A loop phenylalanine, ringed by binder side chains, marks this site on the bacterial ribosomal silencing factor RsfS. The binder is a nanobody. All structures and effects described here come from computer prediction, not measurement.

Target: MAKTDAQRAEHEPAPIPDDVRGVIDAALDRKATRVTLMDLRGAGAFTDFFVICTGTNIRQVQAIADAVEEKLKAQGLRPAHVEGYDRAEWILLDYFDFIVHVFMPDTREFYSLDRLWGTAARTEMAAEVR

Starting nanobody: QVQLQESGGGLVQPGGSLRLSCAASGSISNYKIMGWYRQAPGKQREPVAISLTESTTRYAEPVKGRFTISRDNAQNKVYLQMNSLKPEDTAVYYCWLFDVPDLEESWGQGTQVTVSS

Folding the sequences together gives this model.
């Protein structure tokens, strides 16, 4: 028997968790750009999501990270690790099931526009850039 | 795209040690996540050790305390020191790199590690 259309649909990804959406919302509230969500569920990866975003200077990068931490603290979550806060060239917030990256230089505009990763499911939030 | 080449695999007795090395064709400084995955026959490839930054690492539970990942950014290399090896560590070990700004993943071709009497 041929496979049905229902078999093709049974692998649709689960909804994005509320805490990950909270990260995206907090980053956008602080005017982060190029906010990208990479969904790594089902890829055998070491984590479930990357949230990647960019600020234009040290102060904004720190403010984005602060807003993410405040948003998730209100939801009862604290990061396992925070790296790079003082220099703010690349701040990493490790929440175990997802990793938040906040960059100061926006090299993504220089080298990669709208590229998609072929083997892992990902969603670039078209990121409210206004 | 960065190319990765592993070395250092081989046959070792239980309780022995190996050090895997991965040479990258380009800079691994700034904005690169690097790590090691492994795949045993008939199993899904799984993460082993991840270097999120130069100072932030994560290990799969079965290897904690036995394996250590490290970087040498000046030489564009990443290492996996594997101590107290067990038969269940037998697998092909793959070097992995993710370039965060470019959203590009790179894999090595793998090196076989066999732990057997």
């Amino acid at each position: 028997m041929a496979k049905t259309d229902a078999q093709r649909a049974e692998h649709e990804p689960a909804p994005i968790p509320d805490d990950v959406r909270g990260v995206i919302d907090a980053a956008l509230d602080r005017k982060a750009t190029r906010v990208t969500l990479m969904d790594l569920r089902g890829a055998g990866a070491f984590t479930d999501f990357f949230v990647i975003c960019t600020g234009t200077n040290i102060r904004q990068v720190q403010a984005i990270a602060d807003a993410v931490e405040e948003k998730l603290k209100a939801q009862g979550l604290r990061p396992a690790h925070v790296e790079g806060y003082d220099r703010a060239e690349w701040i990493l917030l490790d929440y175990f099931d997802f990793i938040v990256h906040v960059f100061m230089p926006d090299t993504r505009e220089f080298y990669s526009l709208d590229r998609l990763w072929g083997t892992a499911a990902r969603t670039e939030m078209a990121a409210e850039v206004r | 795209q960065v190319q990765l080449q592993e070395s250092g695999g081989g046959l070792v007795q239980p309780g022995g040690s190996l050090r895997l090395s991965c040479a990258a064709s380009g800079s691994i400084s700034n904005y690169k996540i690097m790590g090691w995955y492994r795949q045993a026959p008939g199993k899904q490839r799984e993460p082993v050790a991840i270097s999120l930054t130069e100072s932030t690492t994560r290990y799969a539970e079965p290897v904690k305390g036995r394996f250590t990942i490290s970087r040498d950014n000046a030489q564009n290399k990443v290492y996996l020191q594997m101590n107290s090896l067990k038969p269940e560590d037998t697998a092909v070990y793959y070097c992995w790199l993710f370039d965060v700004p470019d959203l590009e993943e790179s894999w090595g071709q793998g090196t076989q590690v066999t732990v057997s009497s």

Numbering is sequential along each chain, not by an antibody scheme. That phenylalanine is target Phe46, met by binder Ile33, Pro47, Ile50, Leu52, Arg58 and Trp96. Each mutant is built from and compared with the incumbent, the best design so far.

## Mutant 1: all three CDRs

What does p.Tyr31Trp/p.Leu52Arg/p.Arg58Leu/p.Leu103Asn do?

It is predicted to weaken binding greatly. In the incumbent, Tyr31 rests on target Trp90, Leu52 and Arg58 meet target Phe46, and Leu103 only grazes the surface. The mutant has no reliable pose, and no single substitution can be blamed.

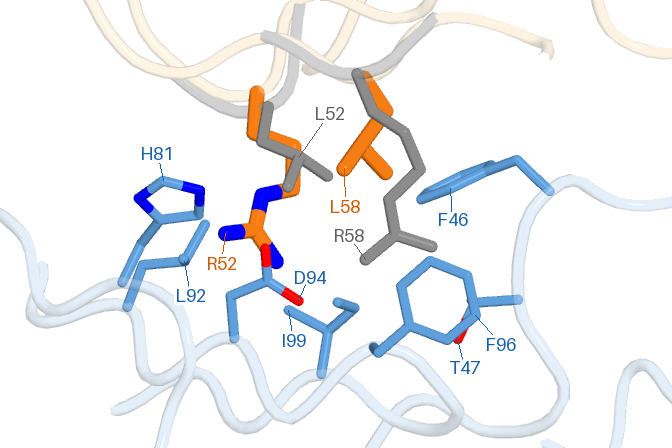
p.Arg58Leu/p.Leu52Arg overlaid on the incumbent's pose, with old side chains gray, new ones orange, and target residues including Phe46 and Asp94 blue. Throughout, dashed lines are the polar contacts of just the one model drawn; the text counts only contacts that most of the models share.

## Mutant 2: position 103

How does p.Leu103Tyr fare in CDR3?

Predicted binding is essentially unchanged, so the incumbent stays. Tyrosine lies against target Met38 and Ile52 and hydrogen-bonds to target Thr36 and, through its backbone, Arg122. Losses elsewhere, including binder Glu104's salt bridge to target Arg115, may cancel these gains.

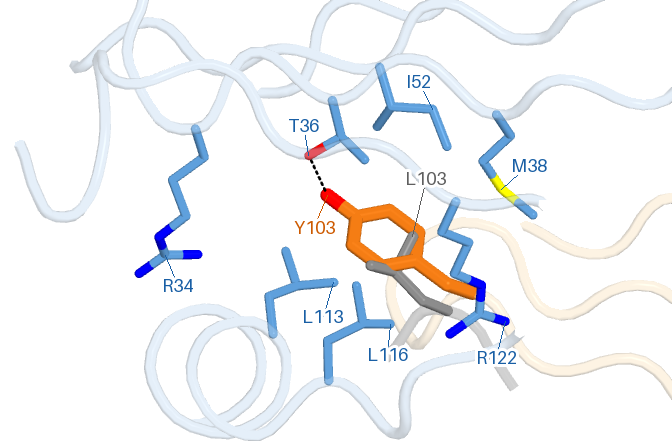
p.Leu103Tyr beside target Thr36, Met38, Ile52 and Arg122.

## Mutant 3: CDR1 and CDR2

What follows from p.Ile33Pro/p.Leu52Thr/p.Ser55Ile/p.Arg58Tyr?

The mutant ranks far worse and cannot be placed with confidence. Three of the replaced residues touch target Phe46, while binder Ser55 hydrogen-bonds to target Glu83, which an isoleucine side chain cannot do. Their separate effects are unresolved.

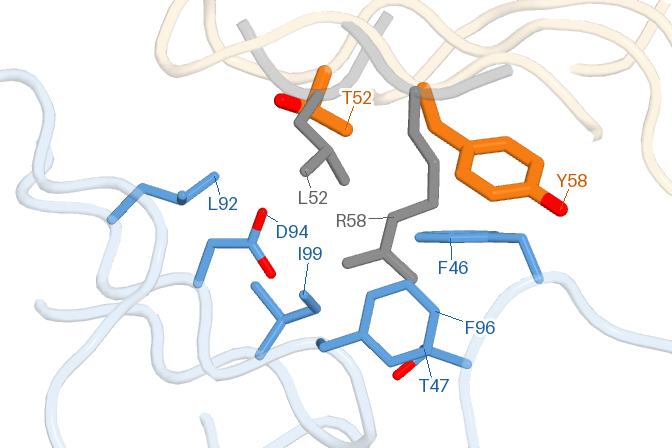
p.Arg58Tyr/p.Leu52Thr overlaid on the incumbent's pose near target Phe46, Asp94 and Ile99.

## Mutant 4: position 58

What about p.Arg58Trp alone, in CDR2?

Predicted binding is far weaker, with no dependable pose. Binder Arg58 lies against target Phe46 and Phe96, hydrogen-bonds to their backbones, and forms a salt bridge with target Asp94. Tryptophan offers a packing surface but no charge, and probably cannot replace that polar network.

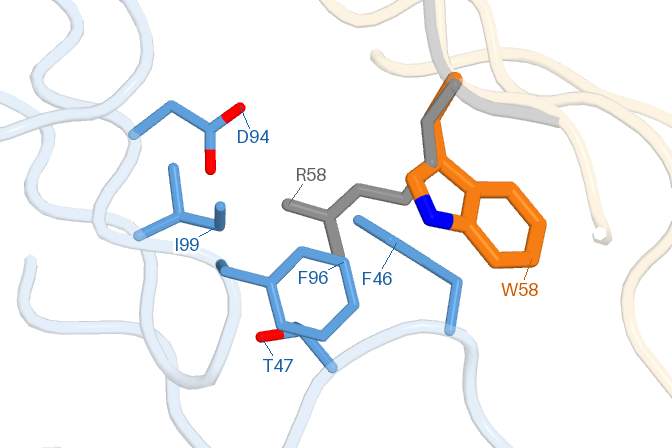
p.Arg58Trp overlaid on the incumbent's pose near target Phe46, Asp94 and Phe96.

## Mutant 5: position 32

How does p.Lys32Val in CDR1 compare?

It is predicted to bind better and becomes the incumbent. Lysine has no persistent target contact, and valine merely brushes target Trp90, so contacts do not explain the gain. An effect on the loop's shape is possible.

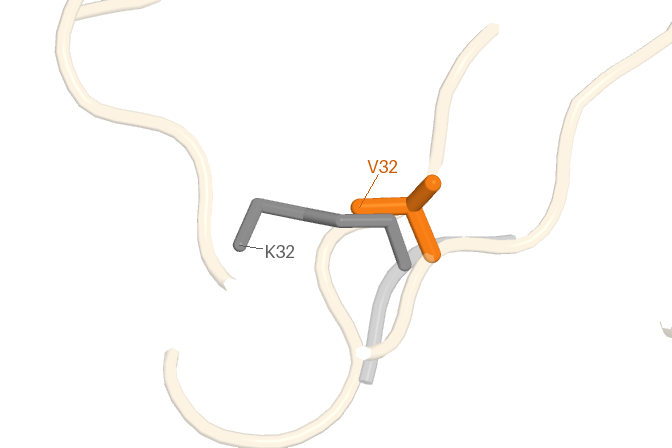
p.Lys32Val, with no target residue near enough to draw.

## Mutant 6: position 103

What does p.Leu103Ile change?

The ranking holds about level, and leucine stays. Leucine touches target Met38, while its isomer also reaches the strand residues Thr36 and Ile52. Binder Thr56 meanwhile stops packing against target Glu83, so the wider local contact brings no evident net benefit.

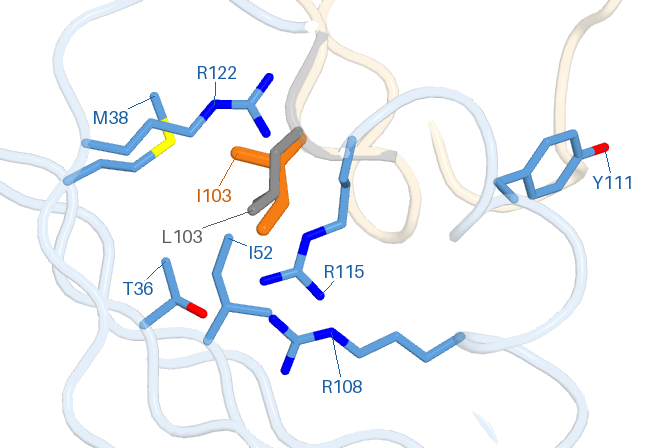
p.Leu103Ile beside target Thr36, Met38 and Ile52.

## Mutant 7: position 31

What is the effect of p.Tyr31Arg in CDR1?

It is predicted to weaken binding sharply, leaving the pose uncertain. Binder Tyr31 hydrogen-bonds to target Glu89 and nestles against target Trp90, Phe103 and Thr107. Arginine could in principle pair with the glutamate, but this aromatic patch seems to prefer a ring.

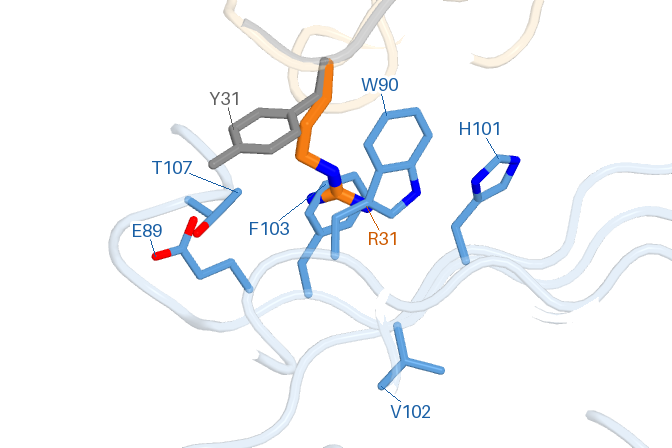
p.Tyr31Arg overlaid on the incumbent's pose near target Glu89, Trp90 and Phe103.

## Mutant 8: position 58

How does a small side chain do, as in p.Arg58Val?

It ranks far worse, and no trustworthy pose emerges. Short, nonpolar valine can supply neither arginine's salt bridge to target Asp94 nor its hydrogen bonds to the target backbone, a likely cause.

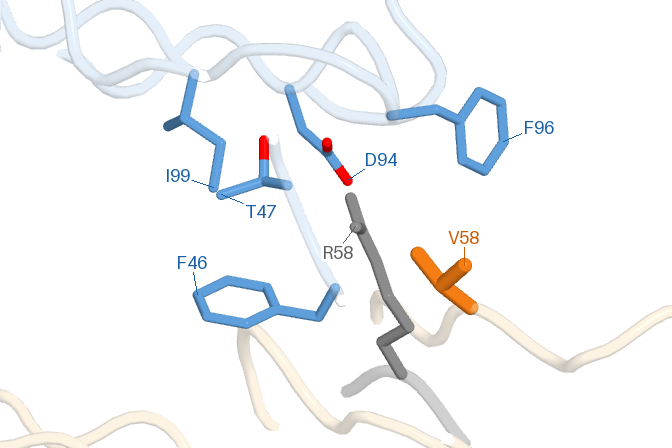
p.Arg58Val with target Phe46, Asp94 and Phe96.

## Mutant 9: CDR2 and CDR3

Where does p.Ile50Leu/p.Phe98Leu/p.Val100Phe/p.Asp102Tyr rank?

It ranks far worse, without a settled pose. In the incumbent, Ile50 touches target Phe46, Phe98 covers target Met38 and Phe50, and Val100 sits among target Ile52, Trp90, His101 and Phe103. Replacing that valine with phenylalanine may cause crowding, but this substitution is not tested alone.

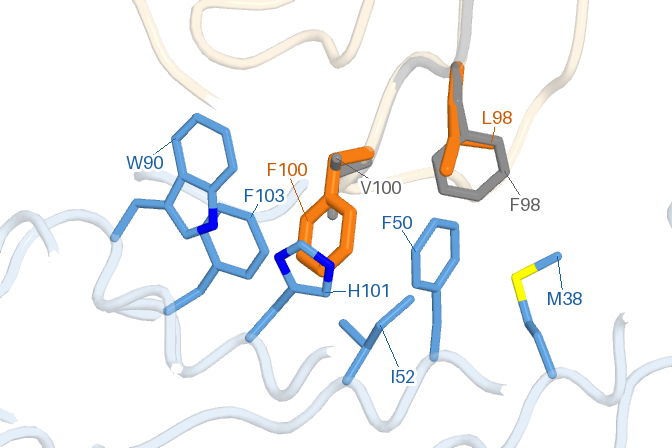
p.Val100Phe/p.Phe98Leu overlaid on the incumbent's pose near target Met38, Phe50 and His101.

## Mutant 10: position 52

What happens with p.Leu52Met in CDR2?

Predicted binding is weaker. Methionine keeps contact with target Phe46 and exchanges target Asp94 for Ile99. Leucine also touches Ile99 in the starting design, so the exchange does not account for the decline.

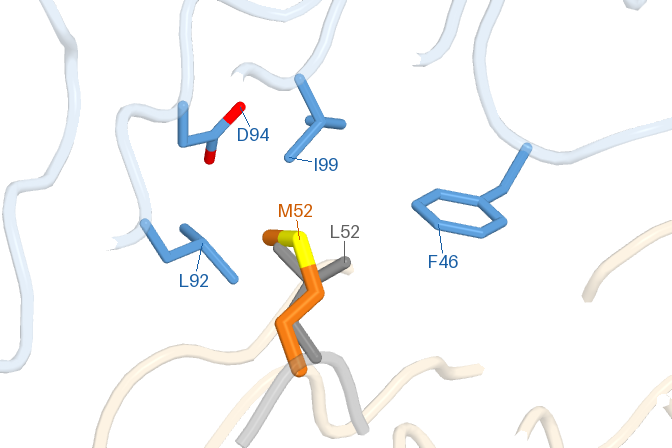
p.Leu52Met beside target Phe46, Asp94 and Ile99.

## Mutant 11: position 32

How does p.Val32Tyr perform?

It is predicted to bind worse, so valine stays. Although larger, tyrosine finds no lasting partner and gives up valine's faint touch on target Trp90. So small a contact change explains little.

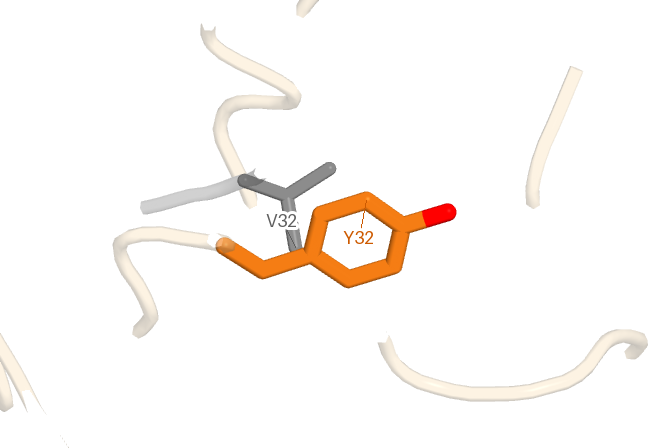
p.Val32Tyr, with no target residue within drawing range.

## Mutant 12: position 58

What does p.Arg58Phe yield?

Predicted binding is much weaker, and the pose is unreliable. A phenyl ring might seem suited to target Phe46 and Phe96, but it cannot reproduce arginine's hydrogen bonds or salt bridge. Together with tryptophan and valine, it suggests that hydrophobic contact alone is insufficient here.

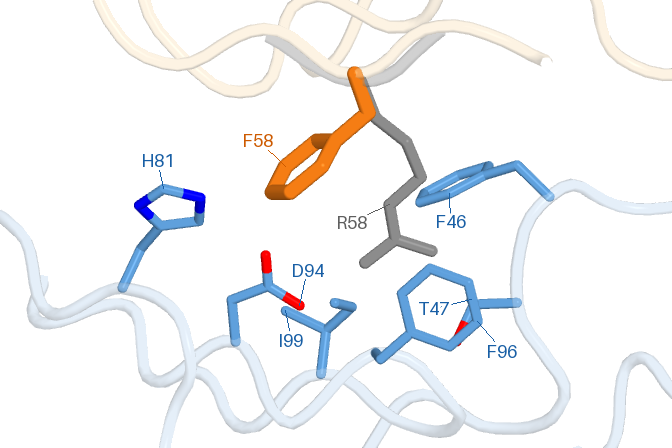
p.Arg58Phe overlaid on the incumbent's pose near target Phe46, Asp94 and Phe96.

## Mutant 13: position 33

How does the design respond to p.Ile33Phe in CDR1?

It ranks far worse. Isoleucine spans target Phe46 and Phe50, whereas phenylalanine keeps only Phe50. The pose shifts, and despite new polar contacts elsewhere, binder Tyr31 loses target Phe103 and Thr107. The bulky ring may be unsettling its neighbours' fit.

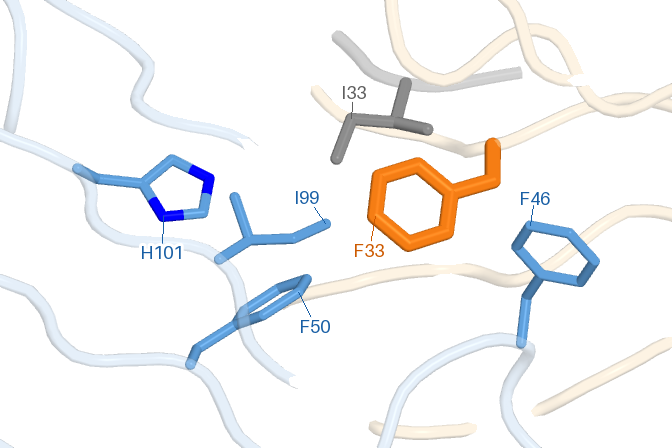
p.Ile33Phe with target Phe46, Phe50 and His101.

## Mutant 14: position 103

What comes of p.Leu103Phe?

The mutant is predicted to bind far worse. Leucine rests on target Met38, but the mutant gives no credible pose to compare. Size alone is a poor explanation, since tyrosine is tolerated here in the starting design, and the cause remains unclear.

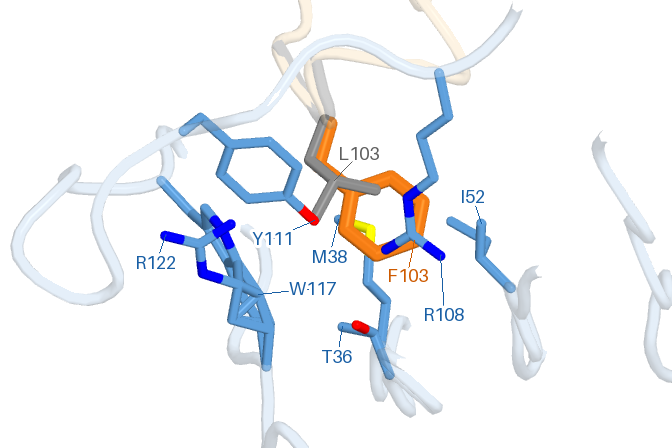
p.Leu103Phe overlaid on the incumbent's pose near target Thr36, Met38 and Ile52.

## Mutant 15: position 56

What does p.Thr56Tyr do in CDR2?

It is predicted to strengthen binding and joins Val32 in the incumbent. Threonine touches target His81 and hydrogen-bonds to target Glu83; the longer tyrosine keeps His81 and bonds to target Asp94 instead. The pose shifts, and binder Thr53 gains a hydrogen bond to Glu83. Engaging both acidic residues this way may explain the gain.

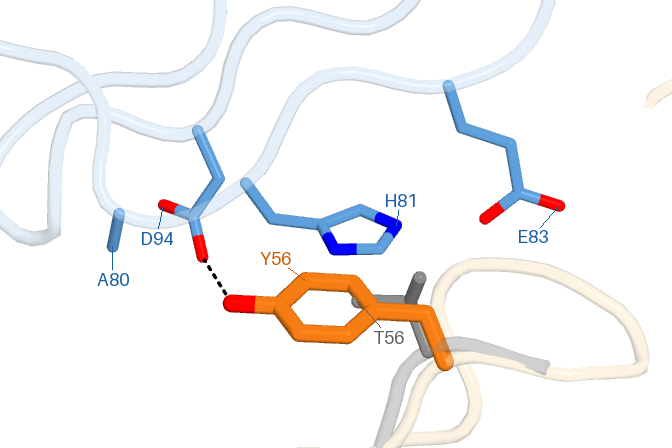
p.Thr56Tyr beside target His81, Glu83 and Asp94.

## Mutant 16: all three CDRs

How does p.Ile33His/p.Thr57Ser/p.Asp102Arg/p.Leu103Ile fare?

It ranks better, and all four substitutions are kept. Binder His33 retains target Phe50, adds target Trp90 and hydrogen-bonds to target His101. Binder Ile103 extends from target Met38 to Thr36 and Ile52, while position 57 still has no stable partner. Binder Arg102 forfeits aspartate's salt bridge to target Arg108 and sits near the like-charged target Arg115. Histidine's contacts are a plausible benefit, but the credit belongs to the set.

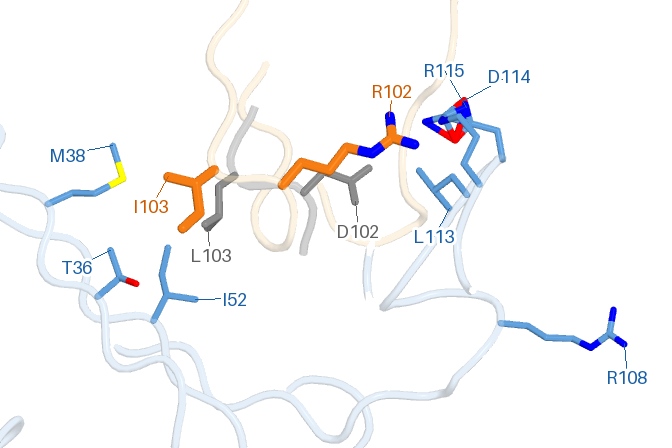
p.Leu103Ile/p.Asp102Arg with target Thr36, Met38, Ile52, Arg108 and Arg115.

## What the target favors

Mutant 16 is the best overall and ranks far better than the start, carrying p.Lys32Val/p.Ile33His/p.Thr56Tyr/p.Thr57Ser/p.Asp102Arg/p.Leu103Ile.

Final nanobody: QVQLQESGGGLVQPGGSLRLSCAASGSISNYVHMGWYRQAPGKQREPVAISLTESYSRYAEPVKGRFTISRDNAQNKVYLQMNSLKPEDTAVYYCWLFDVPRIEESWGQGTQVTVSS

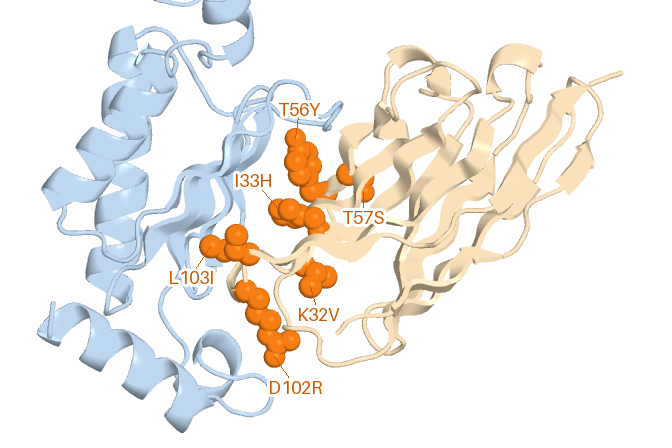
The final complex, with the target pale blue, the binder pale orange and side chains that differ from the start as orange spheres.

The predictions favor hydrophobic side chains around target Phe46, with leucine over methionine at binder position 52. Most consistently, they favor binder Arg58, which ties the target backbone to a salt bridge with Asp94. They also favor binder Tyr31 on the aromatic patch at target Trp90, binder Tyr56 reaching target Asp94, and valine at binder position 32. Binder Phe98 and Val100 cover the target's strands, position 103 accepts leucine or isoleucine, and position 33 takes isoleucine or, within the final combination, histidine.

The predictions argue against hydrophobic replacements for binder Arg58, arginine at 31, tyrosine at 32, and phenylalanine at 33 or 103.